# Substitutions in a nanobody directed at a PPOX class F420-dependent oxidoreductase

Target oxidoreductase: MSAQLSDRAKALIDGKSFAVVSTIQPDGSPQSSVVWVKRDGEDILFSTVEGRRKHLNMVKDPRITLLVNPADSPYEYLEARGTVTLTREGGRELIDELAAKYRGVDTYTWDGPDDVRVVVRLTPSKVVGGI

Starting nanobody (VHH): QVQLVETGGGLVQPGGSLRLSCAASGFSVDDYIMGWARQVPGKGLEWVSRINSTGVLYYQDSVKGRFTISRDNAKSTVYLQMNSLKPEDTAVYYCAKDDDTDGPNAYLWGQGTQVTVSS

Co-folded model of the target and the binder:
């Protein structure tokens, strides 16, 4: 059962908010990193690379939290909790779209030659904070 | 502090060998993608070899079979064994750590070590 995103939550995700994703490490401790986000209906998308710490964590345990934080109003954040799906299809397209949204460039050029981009799709089961 | 310090460069004859070391501090080398890149004079930076946290390896075609990346987690060190060196391998070699994020500075770089292959 997924949670619906309010209009305010959708606006935060659609804007240039940075997000912190927290993943579960094999020993149960959290690992956090900064990601760019976009929205697909009620789902939240971000990009990773195969073999990164967050990717390996999500493969093993797909439960995450995602804190979406507006730069000019940091206390008006949104926290989305749920599980993710990971797909290679569309991975290059997503990172290029995010680079255009956040940096105004046509393509993301900082990947290594062997990097495989992965679409991470969060379907929120609970949304907390953010008015 | 997170730091990468490269050693092991130098002057070597064609056909010779060198072993580069990258001493890491402030993190575990088995938790991140680690790699070696090189700056060839007058050219851009190019990836030479990479190792991810599960041990999956990448090698540029021009070094396959001659170079070997490895790591020693107990010593917090990443290595590049370079055999059968050629003059075109002359470059400054940099160790790199993937910072598990995106952006123009997604990698932490060391200071570099010069490798010169020359008669």
């Amino acid at each position: 059962m997924s949670a619906q995103l309010s209009d305010r939550a959708k606006a935060l995700i659609d804007g240039k908010s940075f997000a912190v994703v927290s993943t579960i490490q094999p020993d149960g401790s959290p690992q956090s990193s900064v990601v760019w986000v976009k929205r697909d209906g009620e789902d939240i998308l971000f990009s990773t690379v195969e073999g990164r710490r967050k990717h390996l964590n999500m493969v093993k345990d797909p439960r995450i939290t995602l804190l979406v934080n507006p730069a000019d109003s940091p206390y008006e954040y949104l926290e989305a909790r749920g599980t993710v799906t990971l797909t290679r299809e569309g991975g290059r397209e997503l990172i290029d779209e995010l680079a255009a949204k956040y940096r105004g460039v046509d393509t993301y050029t900082w990947d290594g030659p062997d990097d495989v981009r992965v679409v991470v799709r969060l379907t929120p089961s609970k949304v907390v904070g953010g008015i | 502090q997170v730091q990468l310090v490269e050693t092991g460069g130098g002057l070597v004859q064609p056909g010779g060998s060198l072993r580069l070391s990258c001493a890491a501090s402030g993190f575990s080398v088995d938790d991140y993608i680690m790699g070696w890149a090189r700056q060839v004079p007058g050219k851009g930076l190019e990836w030479v070899s990479r190792i991810n946290s599960t041990g999956v390896l990448y090698y540029q075609d021009s070094v396959k079979g001659r170079f070997t990346i490895s790591r020693d987690n107990a010593k917090s060190t990443v290595y590049l064994q370079m055999n059968s060196l050629k003059p075109e391998d002359t470059a400054v070699y940099y160790c790199a750590k993937d910072d598990d994020t995106d952006g123009p500075n997604a990698y932490l770089w060391g200071q570099g070590t010069q490798v010169t292959v020359s008669s």

Numbering is sequential along each chain rather than by an antibody scheme. All structures and effects on binding were computed, and none was measured.

The target site included a basic stretch (R52, R53 and K54, flanked by G51 and L56), a loop running from aromatic Y108 and W110 to acidic D114 and D115, a strand around V34, and the helical residue R103. The nanobody met it with all three CDRs and framework residue W47. Each mutant was made from, and compared with, the best design so far, called the working design.

## Y58→P

Binder Y58, in CDR2, lay against target P113 and D114. In the prediction, Y58→P appeared detrimental to binding. Proline made no lasting contact, and the salt bridges from binder D31 to target R53 and binder R50 to target D114 were lost. New framework contacts apparently could not replace the aromatic ring's support of the acidic loop.

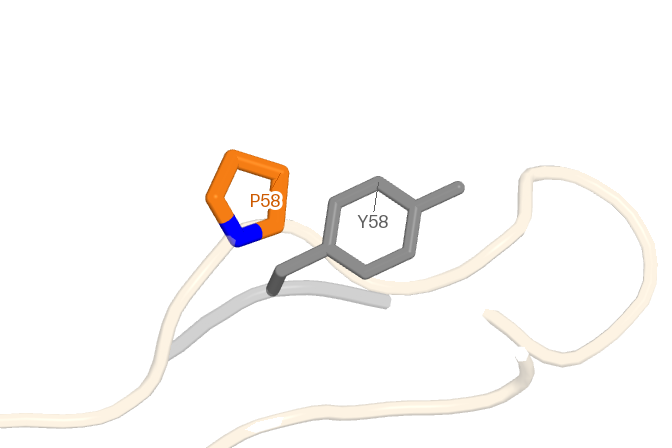
Y58→P, with the old binder overlaid on the new pose, the old side chain gray and the new orange; target residues, elsewhere blue, were too distant to draw. In every panel, a dashed line is a polar contact in that particular model; the description keeps to bonds found in a majority of the models.

## N52→T/Y107→K

Binder N52, in CDR2, grazed target G51, while Y107, in CDR3, hydrogen-bonded to the target G112 backbone. The N52→T/Y107→K variant was predicted to bind far worse. It could not be placed reliably on the target, and the effects of the two substitutions could not be separated.

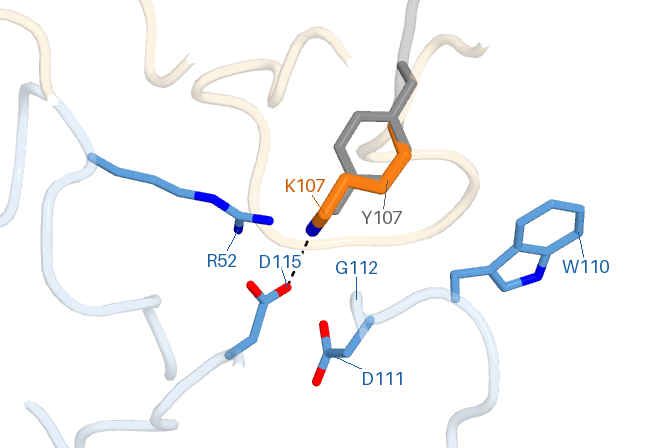
Y107→K with target R52, W110, D111, G112 and D115.

## G103→D

The backbone of binder G103, in CDR3, hydrogen-bonded to target Y108. The binder with G103→D was expected to bind less avidly than the working design. Aspartate formed a salt bridge with target R103, but the Y108 bond disappeared, as did CDR2 links to target D114 and G51. Glycine probably allowed a backbone fit that a side chain disturbed.

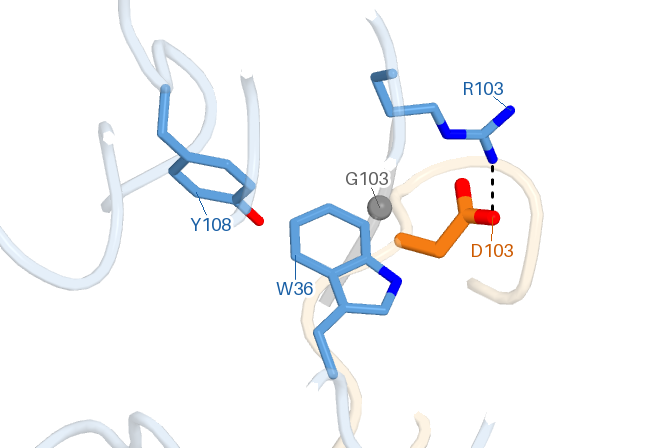
G103→D with target W36, R103 and Y108.

## D102→P/G103→P

Binder D102, in CDR3, formed salt bridges with target R52 and R117 and rested on target Y108, the hydrogen-bond partner of binder G103. For the binder carrying D102→P/G103→P, the modelled association was strongly disfavored relative to the working design. No dependable binding mode emerged. Consecutive prolines may have overconstrained the loop.

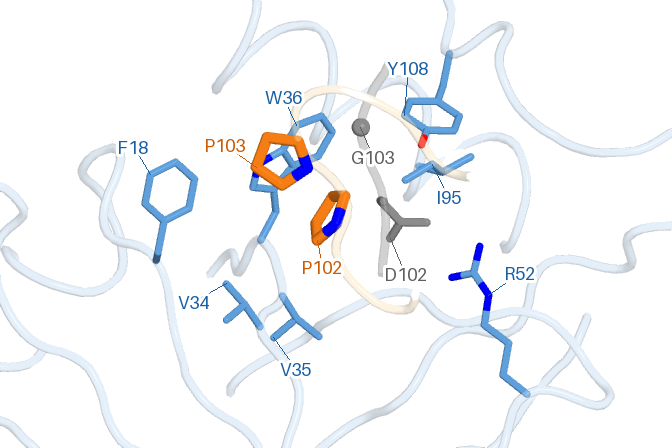
D102→P/G103→P with target F18, V34, V35, W36, R52, I95 and Y108.

## Y107→S

Binder Y107 made a hydrogen bond to the backbone of target G112. In terms of predicted binding, Y107→S made the binder far inferior to the working design. The complex was too uncertain to assign contacts. Serine retained a hydroxyl, suggesting that tyrosine's reach or aromatic bulk mattered, which could also account for the N52→T/Y107→K result.

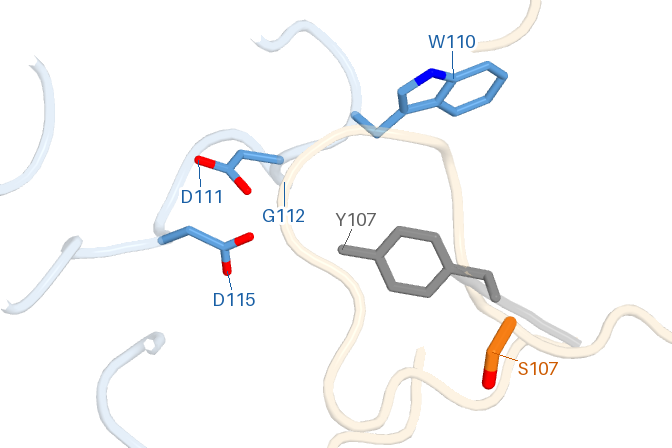
Y107→S, overlaid on the earlier design's pose, with target W110, D111, G112 and D115.

## R50→K

Binder R50, in CDR2, formed salt bridges with target D114 and D115. In comparison to the working design, the binder carrying R50→K showed a loss of computed affinity. Lysine paired only with D115, and binder D31 lost its bridge to target R53, although new hydrogen bonds arose elsewhere. Arginine's broad guanidinium group probably spanned the adjacent carboxylates better than an amine could.

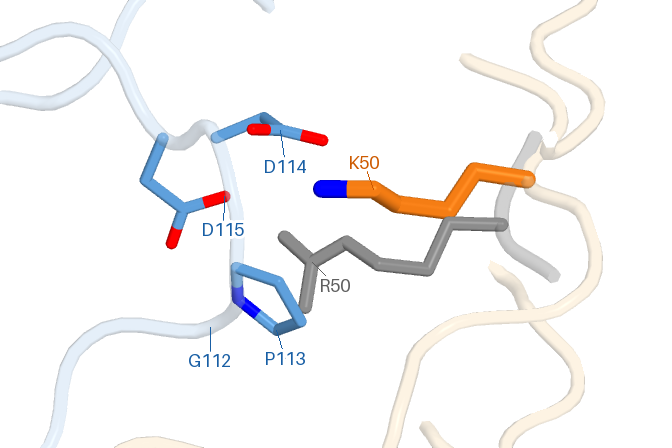
R50→K with target G112, P113, D114 and D115.

## R50→W

This substitution put tryptophan in place of the binder arginine that paired with target D114 and D115. R50→W appeared detrimental to modelled binding. The indole only brushed target P113 and D114, so bulk was presumably no replacement for positive charge facing this acidic loop.

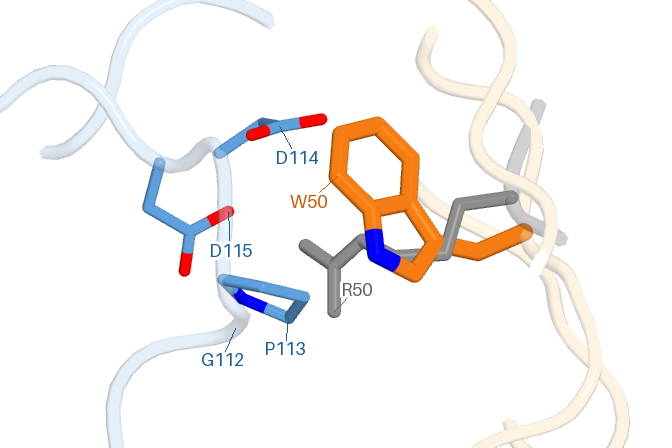
R50→W with target G112, P113, D114 and D115.

## D102→L/P104→W

Binder D102 paired with target R52 and R117, and binder P104 nestled against target R103 and W110. The D102→L/P104→W variant bound far worse in the prediction, with no trustworthy placement on the target. The bulkier side chains may have crowded the CDR3 interface, although neither could be singled out.

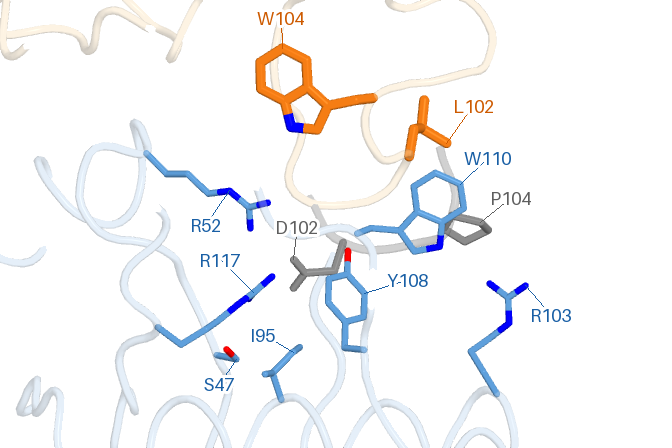
D102→L/P104→W, overlaid on the earlier design's pose, with target residues including R52, R103, Y108, W110 and R117.

## D102→W

Besides its salt bridges, binder D102 made packing contact with target Y108. The binder with D102→W was expected to bind much less avidly than the working design. Its position on the target was unresolved. Tryptophan was plausibly too large for the space that aspartate occupied.

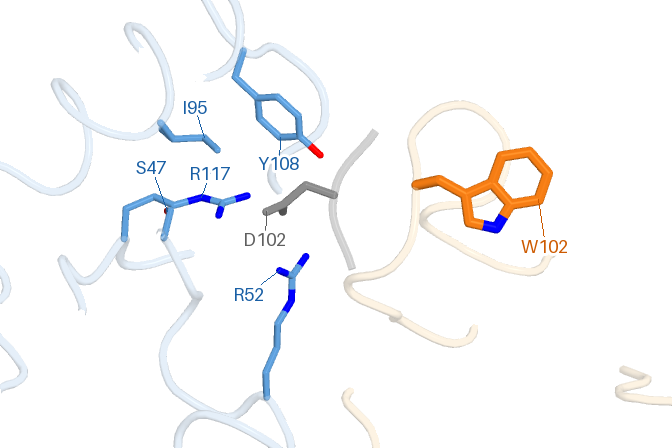
D102→W, overlaid on the earlier design's pose, with target S47, R52, I95, Y108 and R117.

## D102→P

Binder D102, while paired with target R52 and R117, also sat near the like charge of target D111. For the binder carrying D102→P, the predicted association was favored over that of the working design, and the substitution was carried forward.

Proline packed against target V35 and W36. Binder D100 gained a salt bridge to target R52, though it lost its hydrogen bond to target Q31. A compact nonpolar ring probably suited this surface while relieving repulsion from D111. The result also implicated G103→P in the earlier double-proline loss.

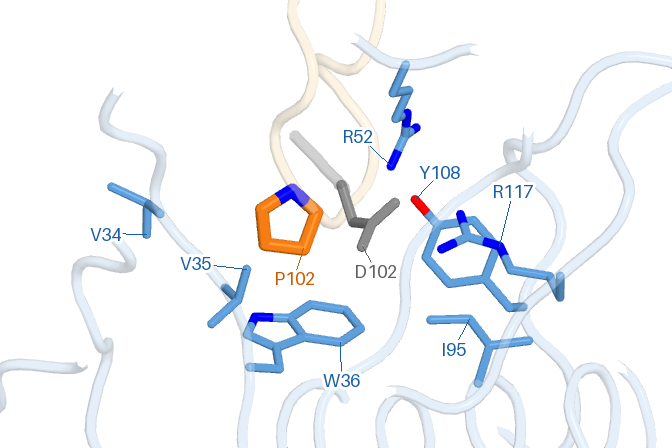
D102→P with target V34, V35, W36, R52, I95, Y108 and R117.

## P104→V

Binder P104 lay against target R103 and W110. In terms of computed binding, P104→V made the binder far inferior to the working design. No reliable complex was obtained. Because valine is also small and nonpolar, proline's ring shape or backbone constraint probably mattered more than hydrophobicity.

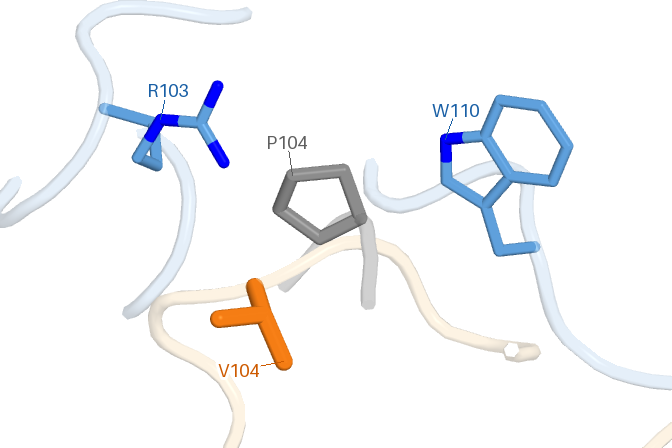
P104→V with target R103 and W110.

## S53→P

Binder S53, in CDR2, hydrogen-bonded to the target G51 backbone. In comparison to the working design, the binder carrying S53→P showed a gain in predicted affinity, and the substitution was kept alongside D102→P. Proline exchanged the hydrogen bond for packing against target G51 and L56. That nonpolar fit, perhaps with a stiffer CDR2, seemed to outweigh the lost bond.

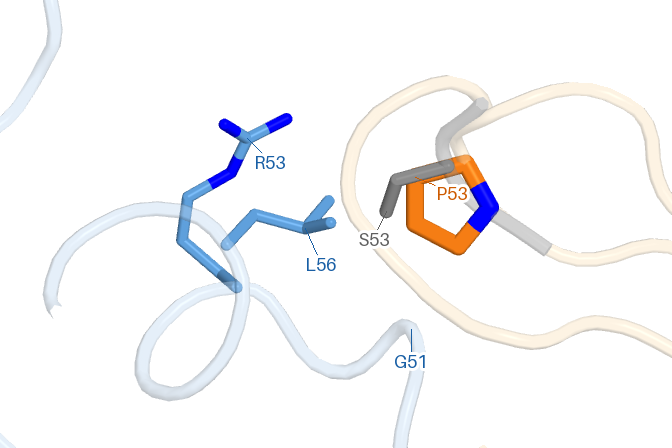
S53→P with target G51, R53 and L56.

## P104→D

Here aspartate replaced the binder proline that rested on target R103 and W110. P104→D appeared detrimental to predicted binding. Aspartate still touched W110 and formed a salt bridge with R103, while binder P102 gained contact with target F18. The charge pairing may explain why the loss was milder than with valine, but it apparently did not compensate for proline's shape.

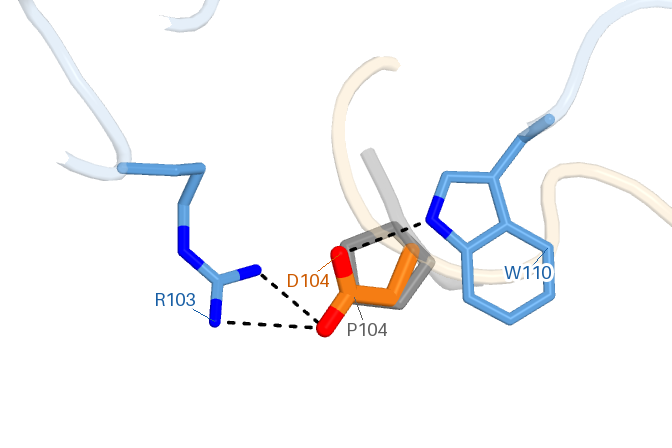
P104→D with target R103 and W110.

## D31→E

Binder D31, in CDR1, formed a salt bridge with target R53. The D31→E variant was predicted to bind about as well as the working design and was not retained. Glutamate only skimmed R53, suggesting that this bridge contributed little.

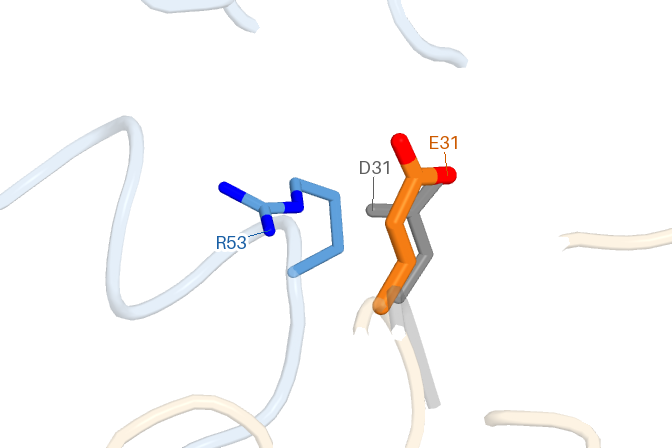
D31→E with target R53.

## T54→R/D99→N

Binder T54, in CDR2, leaned on target L56, whereas D99, in CDR3, had no persistent target contact. The binder with T54→R/D99→N was expected to bind more avidly than the working design, and both substitutions were kept. Binder R54 maintained the packing against target L56, binder P53 lost it, and N99 still had no steady partner. The contacts did not explain the gain, and neither substitution was tested alone.

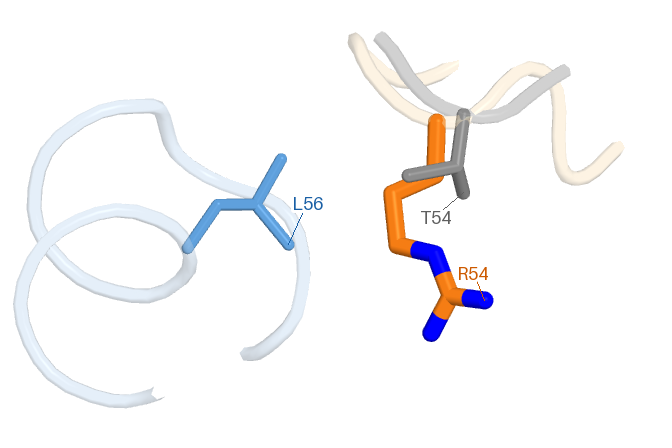
T54→R with target L56.

## S53→P/T54→R/D99→N/D102→P

The best design overall combined these substitutions and was predicted to bind far better than the starting nanobody, with a confidently modelled interface.

Final nanobody: QVQLVETGGGLVQPGGSLRLSCAASGFSVDDYIMGWARQVPGKGLEWVSRINPRGVLYYQDSVKGRFTISRDNAKSTVYLQMNSLKPEDTAVYYCAKDNDTPGPNAYLWGQGTQVTVSS

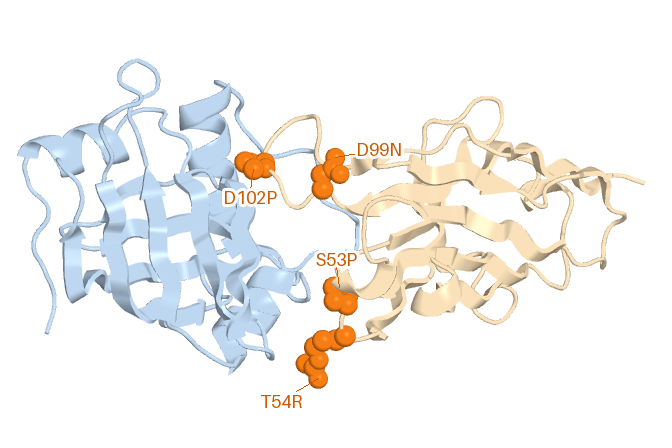
The whole final complex, with the target pale blue, the binder pale orange and side chains differing from the start as orange spheres.

## What the predictions favored

In binder CDR3, the predictions favored a compact proline at 102 against target V35 and W36, glycine at 103 bonding to target Y108, and proline at 104 against target R103 and W110. Tyrosine at 107 reached the target backbone at W110 and G112. Binder D98 and D100, never varied, complemented the positive charge of target R52 and K54.

In binder CDR2, they favored arginine at 50 opposite target D114 and D115, tyrosine at 58 over target P113 and D114, and proline at 53 against target G51 and R52. Binder R54 and N99 were supported only as a pair, and CDR1 position 31 accepted either acidic residue.

The changes to avoid in the binder were tryptophan at 102 and replacement of R50, Y58, G103, P104 or Y107. Proline helped only at particular positions, and a new salt bridge to target R103 did not make up for losing the glycine or proline that likely shaped CDR3.